The binder covers a patch of helices, loops and short strands on aminodeoxychorismate lyase from Gallaecimonas, where charged side chains mingle with polar and nonpolar ones. It is a nanobody, with three binding loops called CDR1, CDR2 and CDR3.

Target sequence: MLSLEPYPSRLQYGDGHFTTVRVSAGLPVNWQAHQYRLDEACARLAMAPIDWQALTPAVMAEAKLQGQGGLKILVARAPGGRGYKPGPGENHIWLSRFAEPAHYPQWRQAGISLAQLPITLGSSPLLAGLKHCNRLEQVLAAQALIELNCDDGILLDESGHVVSAISANVFWFNDGKLHTPSLDKAGVQGTLRSQILAQSSVLVGRWGFDALLAADEVFITNALMGVVPVRRIEPKHFGDFSQTRSLINNLQL

Starting nanobody: QVQLVESGGGLVQAGDSLRLSCAASGLILGLYFMGWFRQAPGREREFVASIAQNGITNYGTDSVKGRFAISRDNAKNTMYLQMNSLKPEDTAVYYCAAAFDGLSEESFRYWGQGTQVTVSS

Predicted structure:
Amino acid sequence: MLSLEPYPSRLQYGDGHFTTVRVSAGLPVNWQAHQYRLDEACARLAMAPIDWQALTPAVMAEAKLQGQGGLKILVARAPGGRGYKPGPGENHIWLSRFAEPAHYPQWRQAGISLAQLPITLGSSPLLAGLKHCNRLEQVLAAQALIELNCDDGILLDESGHVVSAISANVFWFNDGKLHTPSLDKAGVQGTLRSQILAQSSVLVGRWGFDALLAADEVFITNALMGVVPVRRIEPKHFGDFSQTRSLINNLQL
Amino acid sequence: QVQLVESGGGLVQAGDSLRLSCAASGLILGLYFMGWFRQAPGREREFVASIAQNGITNYGTDSVKGRFAISRDNAKNTMYLQMNSLKPEDTAVYYCAAAFDGLSEESFRYWGQGTQVTVSS
Repeated sequence: MLSLEPYPSRLQYGDGHFTTVRVSAGLPVNWQAHQYRLDEACARLAMAPIDWQALTPAVMAEAKLQGQGGLKILVARAPGGRGYKPGPGENHIWLSRFAEPAHYPQWRQAGISLAQLPITLGSSPLLAGLKHCNRLEQVLAAQALIELNCDDGILLDESGHVVSAISANVFWFNDGKLHTPSLDKAGVQGTLRSQILAQSSVLVGRWGFDALLAADEVFITNALMGVVPVRRIEPKHFGDFSQTRSLINNLQL
Repeated sequence: QVQLVESGGGLVQAGDSLRLSCAASGLILGLYFMGWFRQAPGREREFVASIAQNGITNYGTDSVKGRFAISRDNAKNTMYLQMNSLKPEDTAVYYCAAAFDGLSEESFRYWGQGTQVTVSS
């Protein structure tokens, strides 16, 4: 298909970032955390600040219309400049409503299966932690997952260290201690990950895939799905989610 | 746009106390692993103290532990370093820094400009 229409934004360079907000009872869940994420991304990418007086009412209106589900906020740098050089101006912002995936309630209750993905994430310390628009690695990971007959998959970095699931952070319990990978070189700093780190004792470090196989309990998390336990990572089966459920209750996740 | 600004340094005598402050803007301090580092002239920068997102603290050497105390006030978006029983060897430029995690000095993404602490004998 040929198109002759111009691109209206700098998204052709992946020059933007986004957040996915869970909507419950017509309200955006953890709204302040999402505001902070977008503000931090704008600061790190040297983008214009967001005008929250203008944007917040629009978000609240879209959440009310959504009722229950998700809301994506996509922020692109203002057009202008030459080539990669950014111009001055206000960001271009899109709001998109969408339904919560139908399988998420069952995932939360029964747990999911994870595969080790054959795609590794590159090291990008400059951009690590940001939910930016340069997501081709995750697209290829999702494509690879199709052949693996699992609900999601674990991404490693080039050094063989666990980073995350495709669109979720990963945590695990071992000997009563909660662990999660460092995101200093790759991965997305999720809003629930930040909340868990702020409210509980978590060991942050670098581990190979075998740490997940040795774990007592594994779970993944993002803002939309909440906390989802893992029932299987071949050849390991996890039959006990009690520490994960206790964490959910204690932190009111 | 992210900025960490240290203050509270100065010239003091051995045995005195100082309190350093690190004011943050463009980030939420309580969502970061925060640290204090110092660098004396002609020396490598060294780790002094850290405070994790959940408030757990750590200290670089036994000579610092027990004399220095790191803390933060999330409402003011400010981190502090209380330095007691100061010694001439504590003389350095003190830097605050922020990271997503505290695995190594390389993990610290944002750095302040530093504040001078000078301890005379």

Every structure here is modelled, and every effect on binding is a computed judgement of that model, not a measurement. Residues are numbered sequentially along each chain, not by an antibody scheme. All replacements are in the binder, and each design is compared with the baseline, the best design so far.

## Design 1

What happens with glycine in place of Ala52, alanine in place of Thr57 and glutamate in place of Asp101? Predicted affinity decreases, and no reliable pose emerges. Only Asp101 has steady contacts to lose, hydrogen bonding to target Ser182 and lying against Val204. A longer acid may fit poorly there.

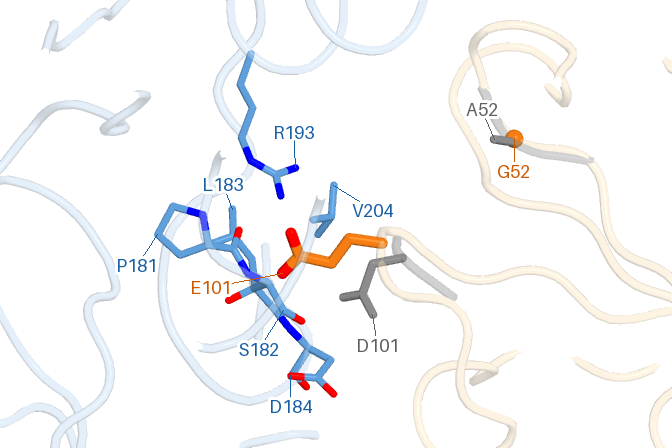
Glu101 and Gly52 overlaid on the earlier pose near target Ser182 and Val204, with old side chains gray, new ones orange and target residues blue. Here and below, any dashes link polar atoms that lie close in one sampled model; the text counts only contacts that most of the models share.

## Design 2

How does the binder fare with tyrosine in place of Ile28, glutamine in place of Ala52 and alanine in place of Asn54? It is predicted to bind more tightly and becomes the baseline. Tyr28 keeps the contact with target Tyr36, which binder Leu31 now joins. Gln52 finds no steady partner, and Ala54 gives up a hydrogen bond to the backbone of target Ser200. Better packing around Tyr36 may outweigh that loss.

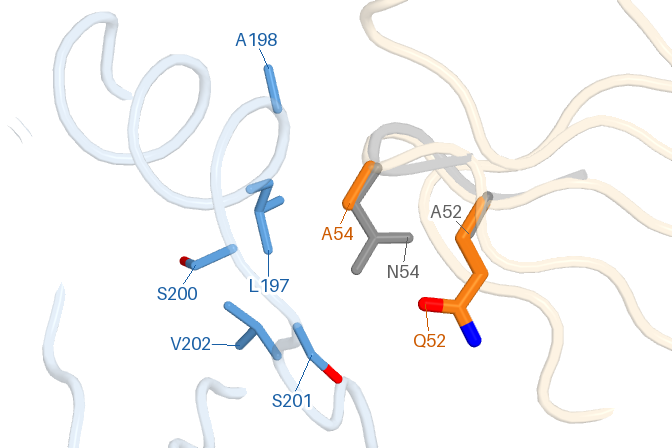
Ala54 and Gln52 with target Leu197, Ala198 and Ser200.

## Design 3

What follows from serine in place of Tyr28, asparagine in place of Phe100 and alanine in place of Asp101? Predicted affinity decreases sharply, with no trustworthy pose. The design removes one ring from target Tyr36, another from Leu183 and Gln189, and the acid that bonds to Ser182. Any of these losses could matter.

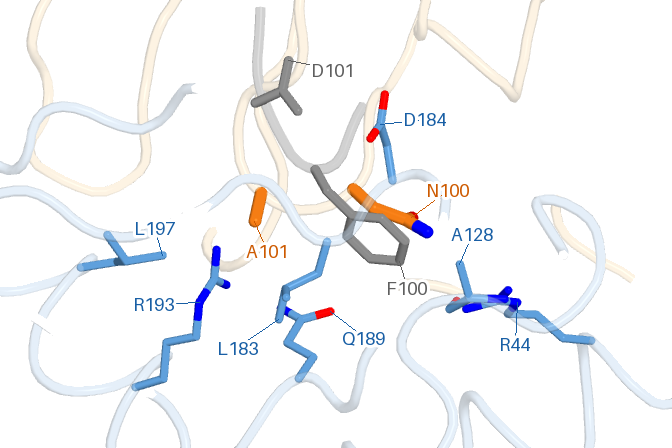
Asn100 and Ala101 overlaid on the earlier pose near target Leu183, Asp184 and Gln189.

## Design 4

What about tryptophan in place of Phe100 and aspartate in place of Leu103? The pair is predicted to be very harmful, and the pose is uncertain. Tryptophan may crowd the space by target Gly129 and Gln189, while aspartate may be a poor substitute for leucine's nonpolar contact with Gly205 and Arg206.

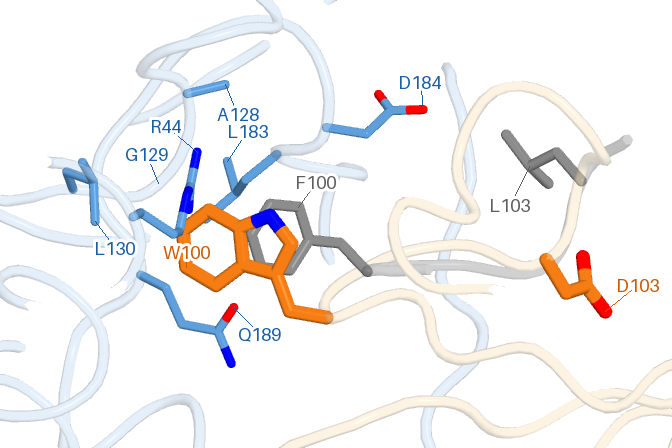
Trp100 and Asp103 with target Gly129, Leu183 and Gln189.

## Design 5

What comes of histidine in place of Tyr32, tryptophan in place of Gln52 and lysine in place of Asp101? They are predicted to weaken binding greatly, leaving no dependable pose. Tyr32 and Asp101 supply the baseline's hydrogen bonds to target Glu40 and Ser182, and both are probably disrupted.

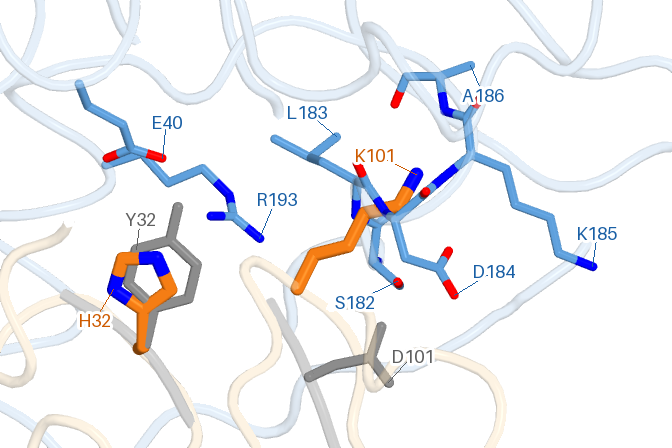
Lys101 and His32 overlaid on the earlier pose near target Glu40, Ser182 and Asp184.

## Design 6

How does binding respond to tyrosine in place of Leu31 and asparagine in place of Ile56? Predicted affinity increases, and both are carried forward. Like leucine, Tyr31 touches target Tyr36, but it also reaches Ala33, Ser194 and Ala198, bridging two helices. Asn56 turns a packing contact with target Ser201 into a hydrogen bond. Either change could account for the gain.

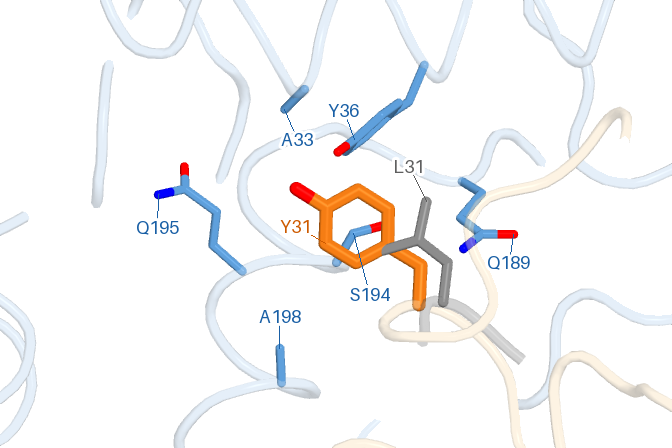
Tyr31 with target Ala33, Tyr36, Ser194 and Ala198.

## Design 7

What is the effect of aspartate in place of Gly26, glutamine in place of Tyr28 and valine in place of Arg109? The design is predicted to bind much more weakly. Asp26 has no steady partner, and Gln28 only grazes target Tyr36. Val109 loses arginine's hydrogen bonds to the backbone of target Pro125 and Asp184, which apparently outweigh the repulsion from nearby Arg44.

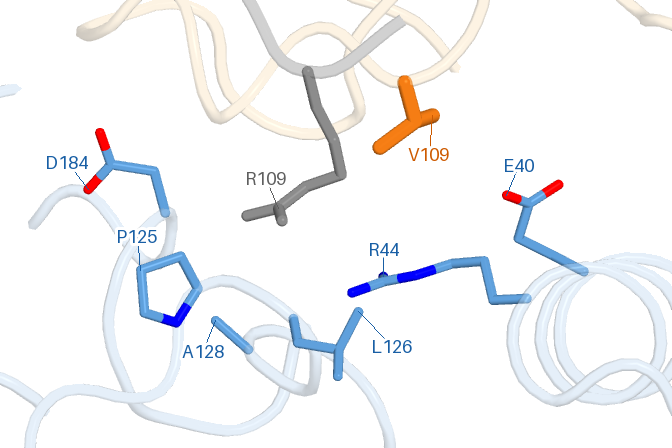
Val109 with target Arg44, Pro125 and Asp184.

## Design 8

What do lysine in place of Gln53 and proline in place of Ala54 do? They are predicted to weaken binding. Lys53 shifts from target Leu197 to Gln199 and Ser200. Pro54 loses alanine's backbone hydrogen bond to target Leu197, plausibly because proline has no amide hydrogen to donate.

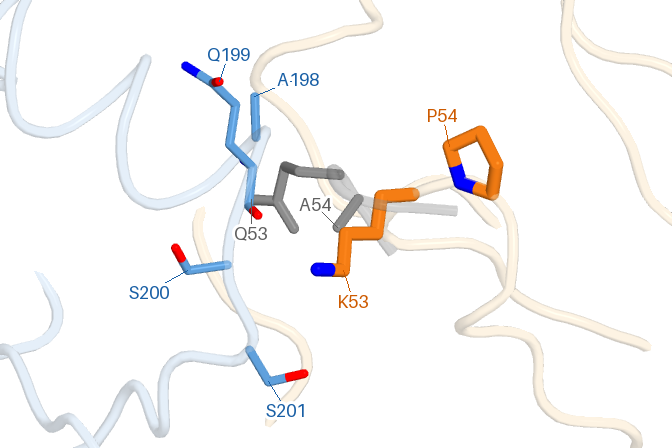
Lys53 and Pro54 near target Gln199 and Ser200, with the old binder overlaid on the new pose.

## Design 9

What results from phenylalanine in place of Leu29, arginine in place of Phe100 and isoleucine in place of Leu103? Predicted affinity increases greatly, making this the baseline. Arg100 gives up the ring's contacts with target Gly129 and Leu183 but stays against Gln189, forms a salt bridge with Glu40 and hydrogen bonds to Ser194. Ile103 adds target Ser182 and Val204 to leucine's contacts, while Phe29 has no steady partner. Binder Asp101 trades its bond to target Ser182 for one to Gln189. Charge pairing and closer packing probably both contribute.

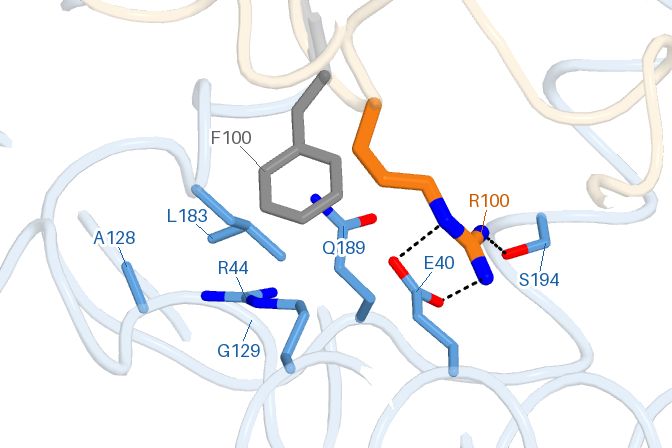
Arg100 with target Glu40, Gln189 and Ser194.

## Design 10

Where do isoleucine in place of Gly30, tyrosine in place of Ile103 and glutamate in place of Arg109 lead? To a large decrease in predicted affinity. Position 30 still only brushes target Ala198, and Tyr103 loses Val204. Glu109 drops the bond to target Pro125 and sits near Glu40, exchanging one likely repulsion for another.

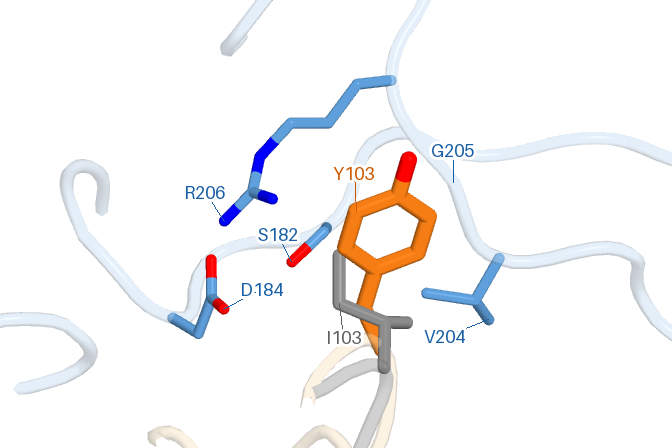
Tyr103 with target Ser182, Val204, Gly205 and Arg206.

## Design 11

And asparagine in place of Tyr31, histidine in place of Arg100 and glutamine in place of Ile103? Together they are predicted to be very harmful. Asn31 loses the ring's packing, and His100 keeps target Gln189 but not Glu40 or Ser194. Gln103 bonds to the backbone of target Val204 yet covers less surface. The new polar contacts seem poor compensation.

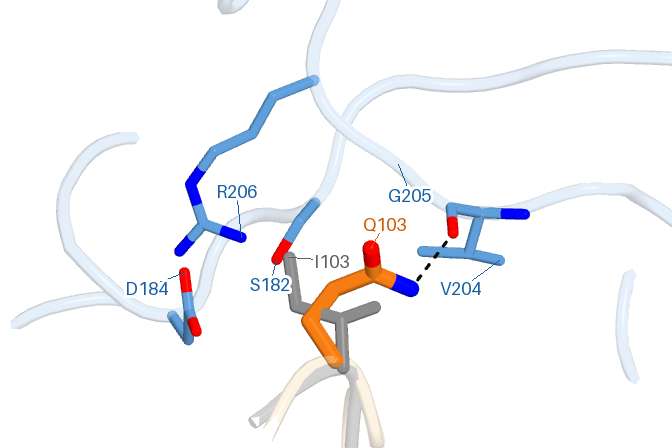
Gln103 with target Val204, Gly205 and Arg206.

## Design 12

What happens with valine in place of Tyr32 and serine in place of Arg109? The design is predicted to bind far more weakly. Valine cannot hydrogen bond to target Glu40, and Ser109 leaves Pro125 and Arg44. Binder Arg100 also loses its bonds to target Glu40 and Ser194, suggesting that these contacts support one another.

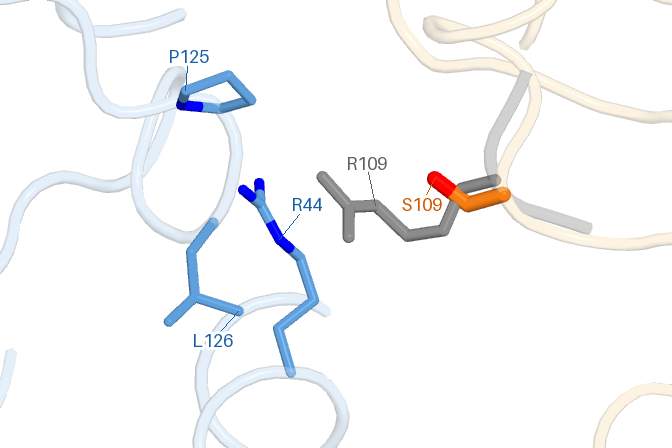
Ser109 with target Arg44, Pro125 and Leu126.

## Design 13

How do leucine in place of Arg100, serine in place of Asp101 and phenylalanine in place of Ile103 fare? Predicted affinity decreases steeply. The neutral Leu100 and Ser101 remain in contact but cannot form the baseline's salt bridges to target Glu40 and Arg193. Phe103 touches only target Val204, so extra bulk brings no extra coverage.

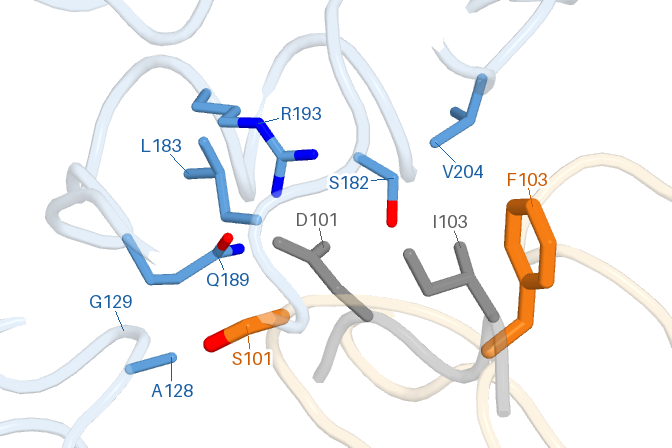
Ser101 and Phe103 near target Leu183, Arg193 and Val204, with the old binder overlaid on the new pose.

## Design 14

What follows from glutamine in place of Tyr32, valine in place of Phe33 and glutamate in place of Asp101? They are predicted to weaken binding severely. Glu101 preserves the salt bridge to target Arg193 but leaves Ser182 and Val204. Gln32 loses target Glu40, and Val33 loses Val204. Keeping the charge appears insufficient when these contacts go.

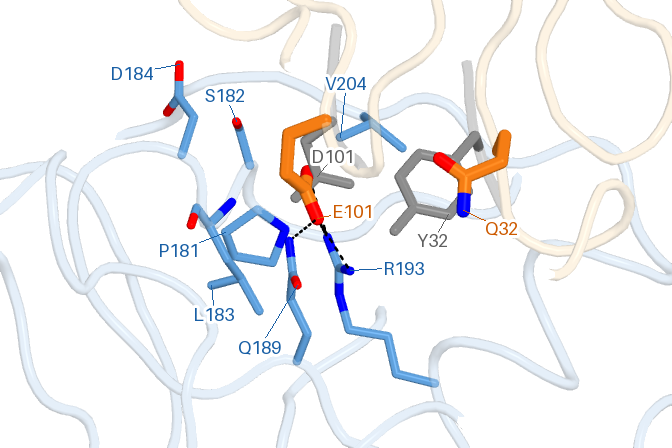
Glu101 and Gln32 with target Leu183, Gln189, Arg193 and Val204.

## Design 15

What about phenylalanine in place of Tyr31, threonine in place of Ile103 and tyrosine in place of Arg109? The design is predicted to bind more weakly. Phe31 keeps tyrosine's contacts, so suspicion falls on the others. Thr103 bonds to target Ser182 and Asp184 but leaves Gly205 and Arg206, while Tyr109 rests on Arg44 without bonding to Pro125.

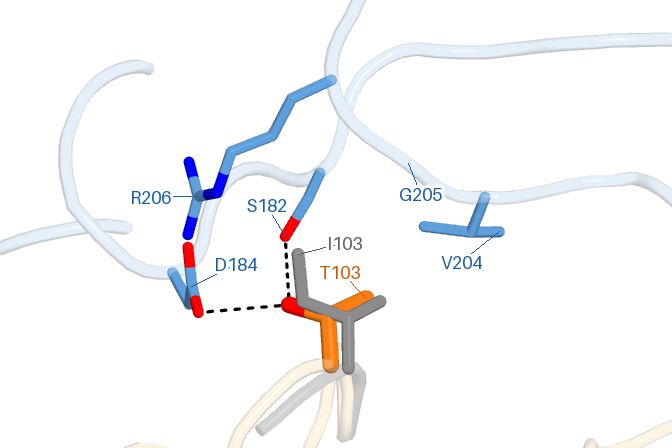
Thr103 with target Ser182, Asp184 and Val204.

## Design 16

What comes of leucine in place of Phe33, serine in place of Asn56 and serine in place of Asp101? Predicted affinity decreases greatly. Ser56 gains a hydrogen bond to target Ser201, but Leu33 and Ser101 both lose Val204. Ser101 reaches target Arg193 only through its backbone, probably a weak substitute for a salt bridge.

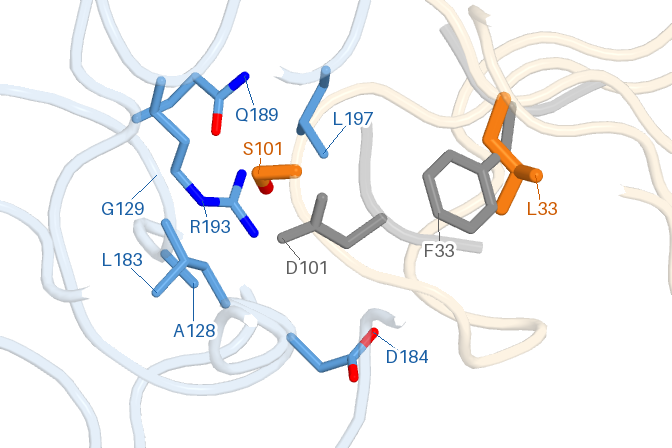
Ser101 and Leu33 with target Leu183, Gln189 and Arg193.

## Design 17

What is the effect of leucine in place of Tyr28, tyrosine in place of Ala54 and tyrosine in place of Ser107? The combination is predicted to be very harmful. Leu28 keeps target Tyr36, and Tyr54 spreads from Ser200 to Gln199 and Ser201. Tyr107 adds target Pro125 but loses serine's hydrogen bond to Asp184, and binder Asp101 slips off Val204. The contacts do not readily explain so large a drop.

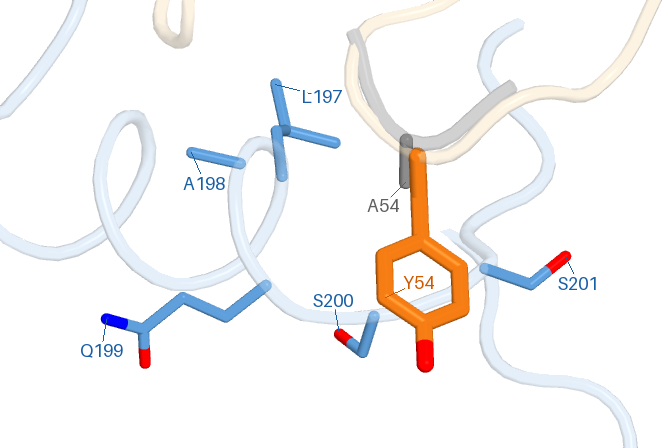
Tyr54 with target Gln199, Ser200 and Ser201.

## What the target wants

Design 9, which also carries the replacements from designs 2 and 6, is the best overall. It has a confidently modelled interface and is predicted to bind far more tightly than the starting nanobody.

Final sequence: QVQLVESGGGLVQAGDSLRLSCAASGLYFGYYFMGWFRQAPGREREFVASIQQAGNTNYGTDSVKGRFAISRDNAKNTMYLQMNSLKPEDTAVYYCAAARDGISEESFRYWGQGTQVTVSS

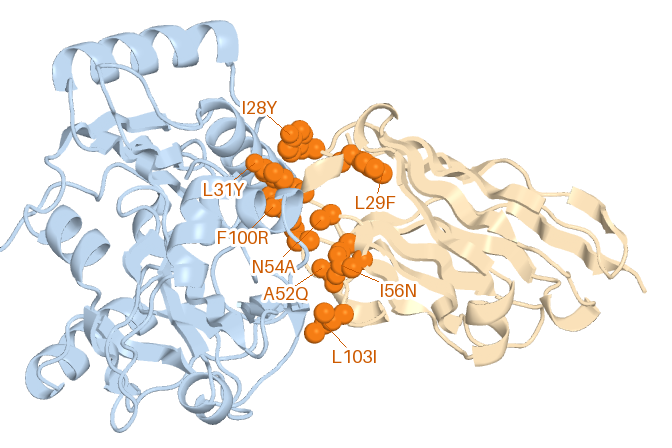
The final complex, with the target pale blue, the binder pale orange and side chains that differ from the start as orange spheres.

Because replacements come in groups, each position's role is an inference. In CDR3, the predictions favor arginine at 100 and aspartate at 101, paired with target Glu40 and Arg193. They favor isoleucine at 103 across target Val204 to Arg206, serine at 107 for Asp184, and arginine at 109 for the Pro125 backbone.

In CDR1 they favor aromatic rings: binder Tyr28 against target Tyr36, Tyr31 between the helices, Tyr32 bonded to Glu40, and Phe33 on Val204. In CDR2 they favor glutamines at 52 and 53, beside target Val202 and Leu197, and a small alanine at 54.

The predictions argue against neutralizing the CDR3 charges, shrinking the CDR1 rings, putting proline or tyrosine at 54, or placing a polar or aromatic side chain at 103.